Mutating a nanobody against an HPt domain-containing protein

The target is an HPt domain-containing protein from unclassified Candidatus Melainabacteria, possibly just one domain of it: MLDENFQEGFEALRGNFALKLQDKLADLISFEKKLEETNYKLEVLQELYQIIHSISGSSGMFGFSEISEAAHKLEEVLKTVIKGNIIIEPKIINQIKMLLSGLKKEMG

The starting nanobody, numbered sequentially along its chain: QVQLQESGGGLVQPGGSLRLSCAASGSSISRAVLGWYRQPPGKQREWVATILALGATGYADSVKGRFAISRDNAKNTVYLQMNDLKPEDTAVYYCNALTRNSESWGQGTQVTVSS

All structures and binding effects here are computed rather than measured, and they may be mistaken.

Problem: Classify the L52F/T99R variant as affinity-enhancing, affinity-reducing, or neutral.

Solution: Strongly affinity-reducing, by prediction. Binder Leu52, in CDR2, nestles among target Ala18, Leu21, Gln22 and Phe64, while Thr99 in CDR3 only grazes target Leu19. The variant cannot be placed reliably. Phenylalanine may overfill the leucine's niche, but the arginine could also be responsible. The starting design remains the running best.

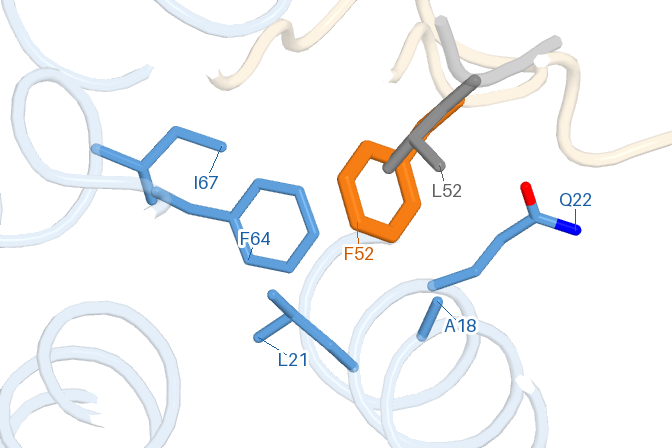
L52F beside target Ala18, Leu21, Gln22 and Phe64, with the old side chain gray, the new one orange and target residues blue. Each close-up shows one of several predicted models, with close polar atoms joined by dashes; a bond that most other predictions lack is treated as absent in the text.

Problem: Is binding gained or reduced with L52I?

Solution: Neither; predicted binding is about unchanged. Isoleucine meets the same target residues as leucine, suggesting that this niche accepts either aliphatic shape. Binder Leu54 picks up target Leu25, Ala26 and Ile29, while binder Trp47 and Ala56 lose target Gly63 and Met107, respectively. Leucine stays.

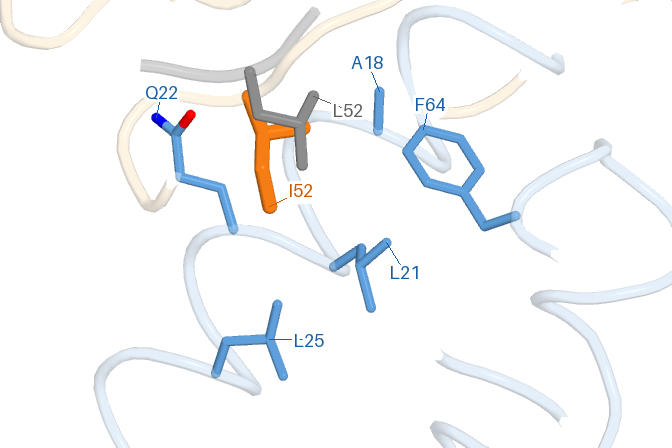
L52I among target Ala18, Leu21, Gln22, Leu25 and Phe64.

Problem: Could A53P/G58S give the binder a tighter hold?

Solution: No, the predicted hold is far looser. In CDR2, Ala53 hydrogen-bonds through its backbone to target Gln22, and Gly58 skims target Gly63 and Phe64. No dependable complex emerges for the variant, which is dropped. Proline lacks an amide hydrogen and restricts the backbone, so it may disturb that bond; serine may crowd the space around the glycine.

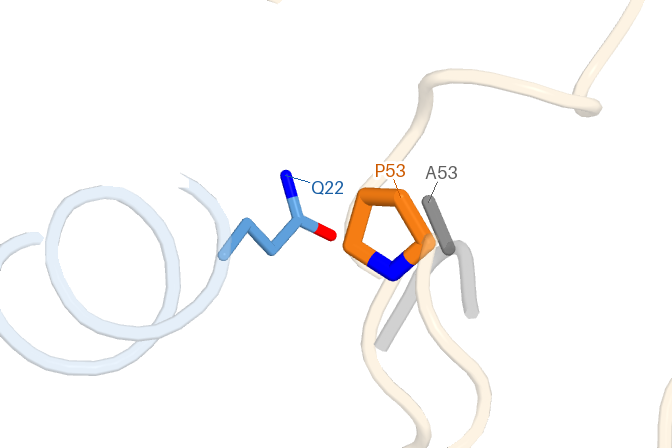
A53P laid onto the earlier design's pose, beside target Gln22.

Problem: Is T99S affinity-enhancing, affinity-reducing, or neutral?

Solution: Neutral in the prediction. Serine brushes target Leu19 just as threonine does, so the missing methyl group seems to contribute little. The running best keeps threonine.

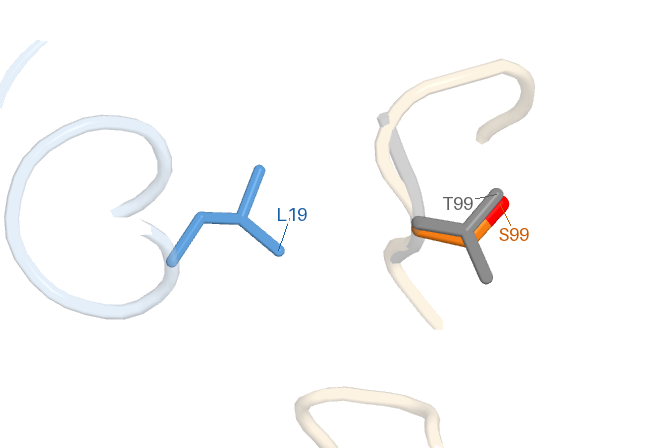
T99S beside target Leu19.

Problem: Does A32V gain binding or reduce it?

Solution: Neither; computed binding stays similar. Ala32 in CDR1 hardly reaches target Gln22, and valine makes no lasting contact. Binder Val33 loses its packing with target Ala18, as does binder Tyr37 with target Glu11, at no evident cost. The mutation is not kept.

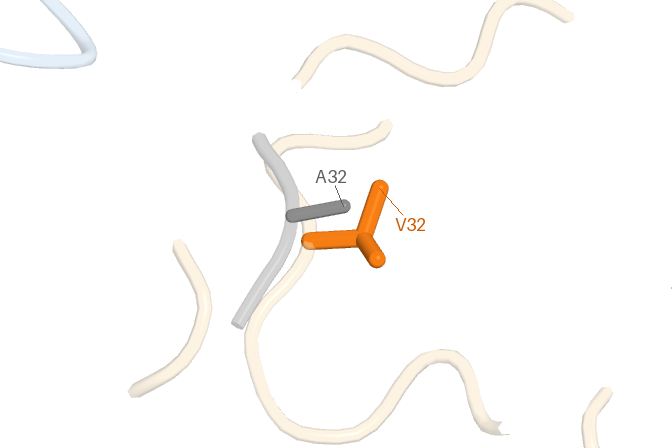
A32V, with no target residue near enough to draw.

Problem: Could Y59K tighten the hold on the target?

Solution: Yes, a tighter hold is predicted, and this becomes the running best. Either residue at this CDR2 position bonds backbone to backbone with target Gly63. Nearby, binder Ala56 gains packing against target Ile67 and a main-chain hydrogen bond with target Met107. The benefit may therefore be indirect, arising from how the loop sits.

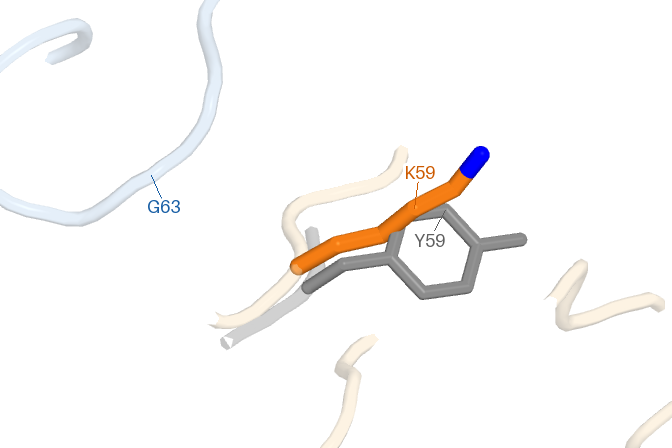
Y59K beside target Gly63.

Problem: Classify V33L/L98S as enhancing, reducing, or neutral for affinity.

Solution: Sharply reducing, as modelled. Val33 in CDR1 rests on target Ala18 and Leu19, and Leu98 in CDR3 covers target Gly15 and Leu19. The variant finds no convincing placement and is discarded. A larger residue at 33 might crowd the target helix, while a small polar one at 98 would give up hydrophobic cover.

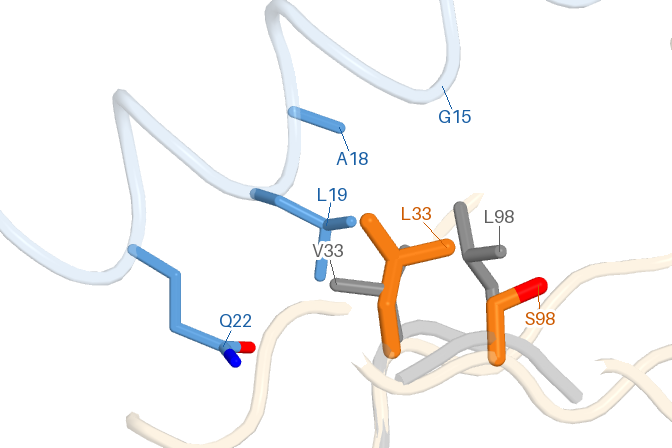
V33L/L98S with target Gly15, Ala18, Leu19 and Gln22.

Problem: Is binding gained or reduced with A53R/G55P?

Solution: Reduced, in the prediction, so the running best stands. Binder Arg53 keeps alanine's backbone bond to target Gln22 but not its packing. Binder Pro55 leans on target Met107 where glycine made a main-chain hydrogen bond, and binder Ala56 loses both its bond and its packing there. Those lost bonds plausibly explain the decline, though arginine may contribute.

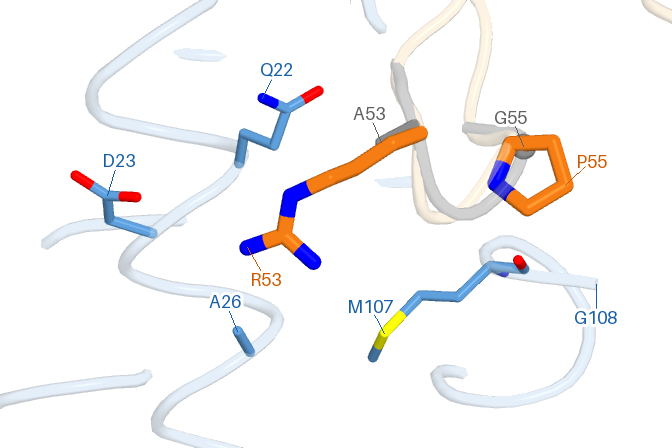
A53R/G55P with target Gln22, Asp23, Met107 and Gly108.

Problem: Could A56G/T57K give a tighter hold?

Solution: Yes, the modelled hold is tighter, and both mutations join Y59K in the running best. Binder Gly56 keeps the backbone bond to target Met107 but gives up alanine's packing, and Lys57, like the threonine before it, touches the target only lightly. Binder Leu54 gains target Gly108, while binder Arg45 loses a salt bridge to target Glu11. These contacts do not clearly explain the improvement.

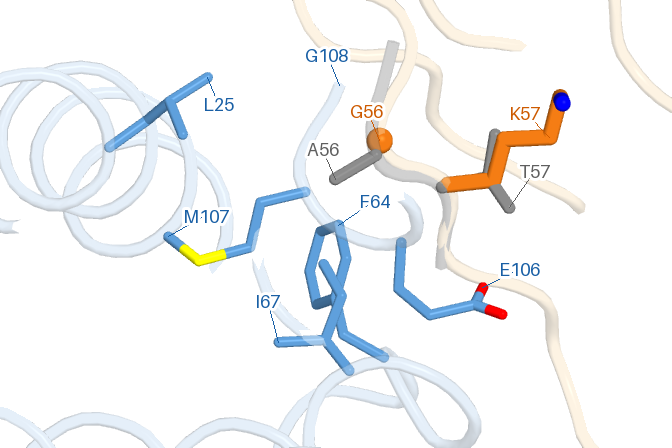
A56G/T57K with target Phe64, Ile67, Glu106 and Met107.

Problem: Is T50M/L54H affinity-enhancing, affinity-reducing, or neutral?

Solution: Affinity-enhancing, by prediction, and both CDR2 mutations are carried forward. Binder Thr50 packs against target Phe64; the longer, flexible methionine reaches target Arg14 as well. Binder His54 preserves leucine's contacts with target Leu25 and Gly108. Methionine's reach is a plausible explanation, but neither mutation is tested alone.

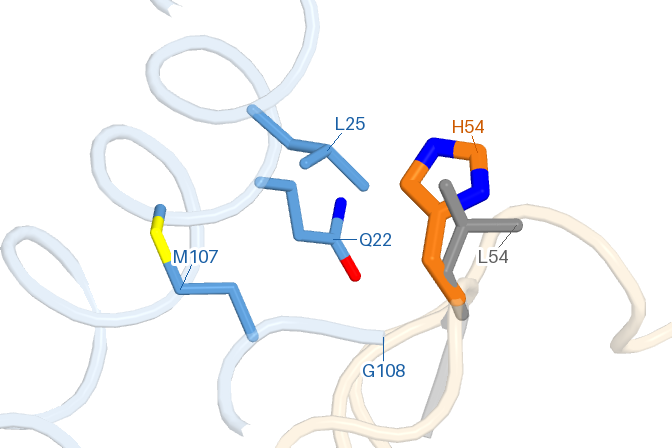
L54H with target Gln22, Leu25, Met107 and Gly108.

Problem: Does K57T/G58N gain binding or reduce it?

Solution: Predicted binding is greatly reduced, and the pair is set aside. Binder Lys57 and Gly58 make only glancing contacts around target Phe64, yet the variant has no trustworthy bound structure. It undoes part of an earlier favorable pair and, like A53P/G58S, replaces Gly58. That position may have little room for a side chain.

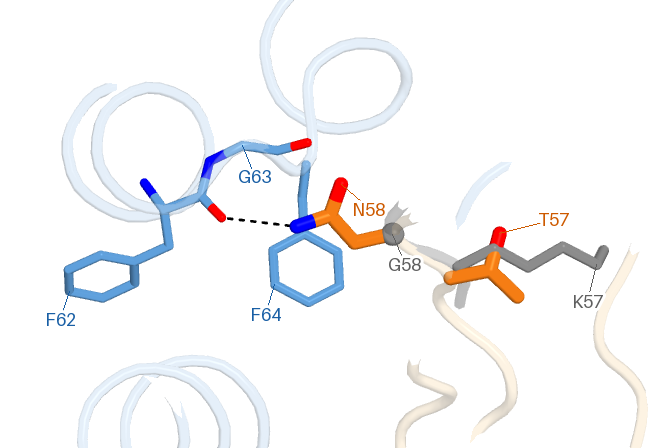
K57T/G58N with target Phe62, Gly63 and Phe64.

Problem: Could A53L/L98S strengthen the binder's hold?

Solution: No, a much looser hold is expected. Binder Leu53 loses the backbone bond to target Gln22, and Ser98 scarcely reaches target Leu19, where leucine packed. Binder Val33 and Leu52 also lose target Gln22, and binder His54 loses target Leu25. The grip seems to slacken along this whole helix. Neither mutation is kept.

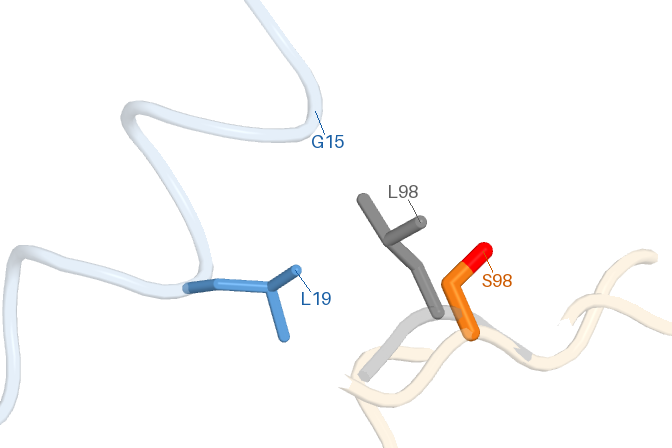
L98S beside target Gly15 and Leu19.

Problem: Classify K59L as affinity-enhancing, affinity-reducing, or neutral.

Solution: Neutral, as computed. The main-chain bond to target Gly63 survives with leucine, which suggests that the earlier gain from Y59K does not depend on positive charge. The running best retains lysine.

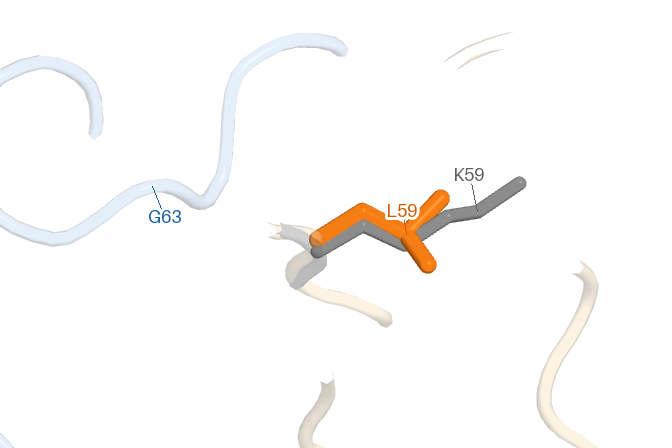
K59L beside target Gly63.

Problem: Is binding gained or reduced with V33H/G56T?

Solution: Greatly reduced, by prediction, and the variant is dropped. The nanobody docks differently: its residue 33 leaves target Ala18, Leu19 and Gln22 for Leu13, and its residue 56 trades the bond with target Met107 for packing on target Asn5 and Phe6. The larger, polar histidine may suit valine's site poorly, although the two effects are not separated.

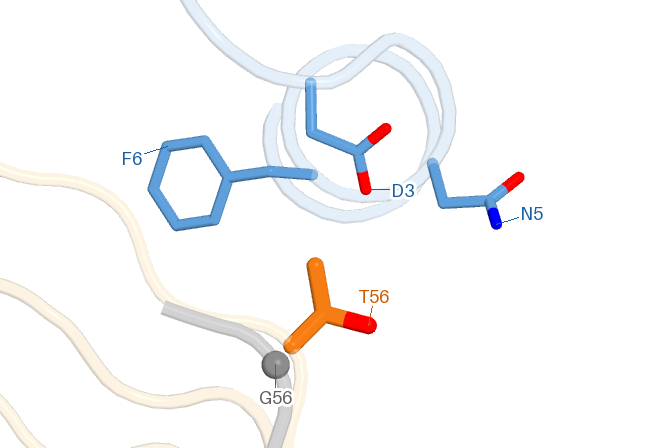
G56T near target Asp3, Asn5 and Phe6, with the old binder laid onto the new pose.

Problem: Could L52F/T99V give the binder a tighter hold?

Solution: No, the computed hold is far looser, leaving the running best unchanged. Binder Leu52 fits among target Ala18, Leu21, Gln22 and Phe64, whereas the variant has no reliable placement. Phenylalanine has now fared badly with two different partners at the peripheral position 99, which points toward its bulk without proving the case.

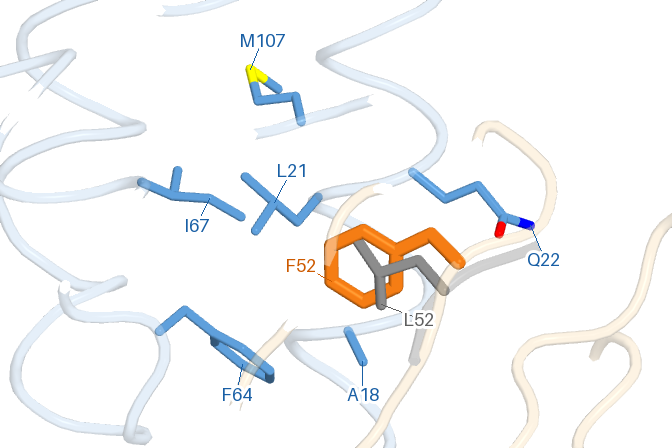
L52F among target Ala18, Leu21, Gln22 and Phe64.

Problem: Is G56T/R100K enhancing, reducing, or neutral for affinity?

Solution: Reducing, in the prediction, so it is not adopted. Lys100 in CDR3 keeps arginine's salt bridge to target Asp23. Binder Thr56 keeps the backbone bond to target Met107, adds a side-chain hydrogen bond there, and packs against target Leu25 and Met107. Packing on target Gln22 passes from binder Val33 to Ala53. The contacts do not account for the loss.

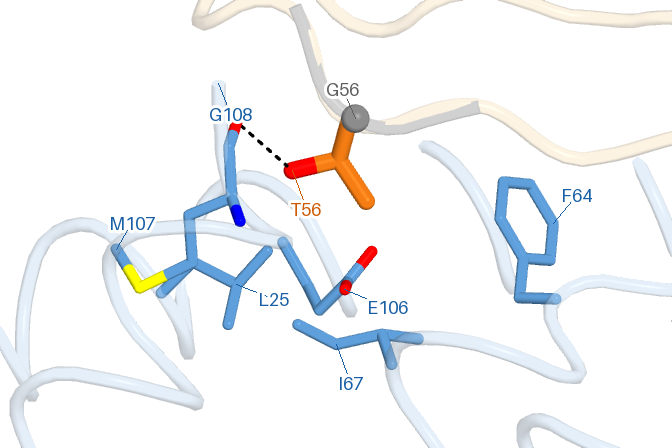
G56T with target Leu25, Phe64, Ile67 and Met107.

Problem: Does M50W/A53K gain binding or reduce it?

Solution: Modelled binding is reduced, and the running best stands. Binder Trp50 keeps target Arg14 but exchanges target Phe64 for Gly15 and Ala18. Binder Lys53 retains the backbone bond to target Gln22, adding packing there and a salt bridge to target Asp23, while binder Tyr37 gains a hydrogen bond to target Glu11. Losing the Phe64 contact, or accommodating the bulky indole, may outweigh these additions.

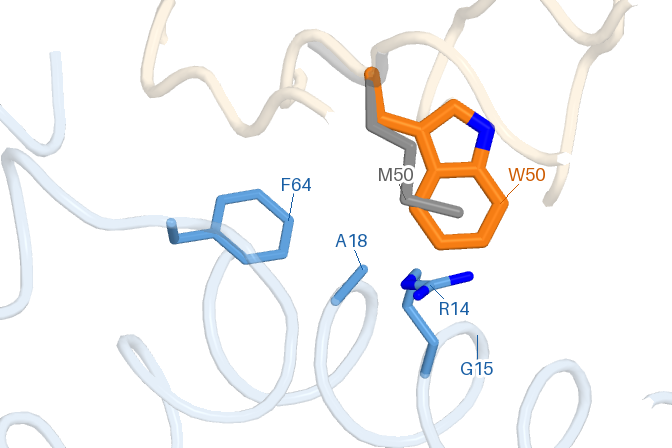
M50W with target Arg14, Gly15, Ala18 and Phe64.

Problem: Could V33S/L98V tighten the hold?

Solution: No, the predicted hold is much looser, and the pair is rejected. Binder Ser33 replaces valine's packing on target Ala18, Leu19 and Gln22 with a hydrogen bond to that glutamine, which binder His54 now also touches. Binder Val98 still meets target Gly15 and Leu19, with a shorter side chain. A polar bond probably compensates poorly for the hydrophobic surface removed.

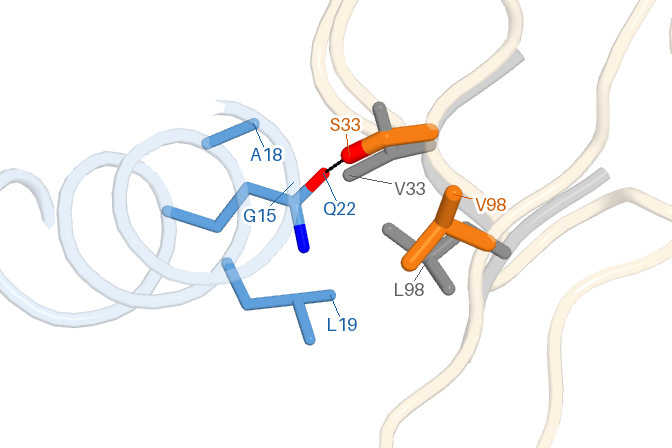
V33S/L98V with target Gly15, Ala18, Leu19 and Gln22.

The best design overall carries T50M/L54H/A56G/T57K/Y59K. Its interface is modelled with confidence, and it is predicted to bind far better than the start.

Its sequence: QVQLQESGGGLVQPGGSLRLSCAASGSSISRAVLGWYRQPPGKQREWVAMILAHGGKGKADSVKGRFAISRDNAKNTVYLQMNDLKPEDTAVYYCNALTRNSESWGQGTQVTVSS

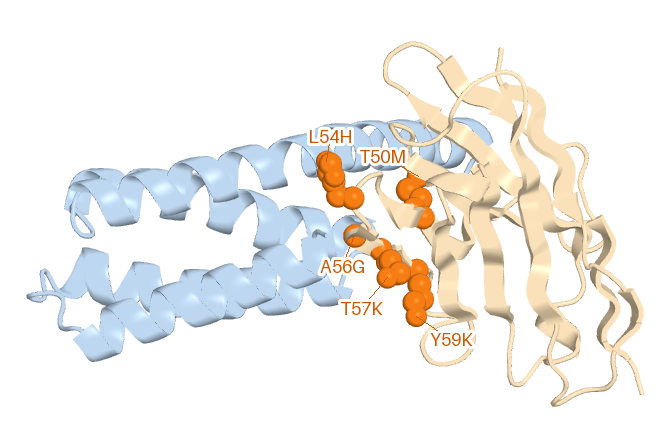
The final complex, with the target pale blue, the binder pale orange and side chains that differ from the start as orange spheres.

What does this target want from a binder? The predictions favor medium-sized, nonpolar side chains at the center. Binder Val33 and Leu98 cover the target helix around Gly15, Ala18 and Leu19. Leucine or isoleucine at binder position 52 fits between that helix and target Phe64, and binder Met50 spans target Arg14 and Phe64.

Around this core, they favor keeping the backbone bonds from binder positions 53, 56 and 59 to target Gln22, Met107 and Gly63, with alanine at 53, glycine at 56, and lysine or leucine at 59. Binder Trp47 lies against target Arg14 and Gly63, and binder His54 against target Leu25 and Gly108. Binder Lys64 bonds to target Ser65, and binder Arg100 pairs with target Asp23.

The predictions disfavor variants with aromatic bulk at binder position 50 or 52, proline at 53 or 55, threonine at 56, or replacements for Val33, Ala53, Gly58 or Leu98. Each of these warnings comes from paired mutations, so the blame on any single residue remains an inference.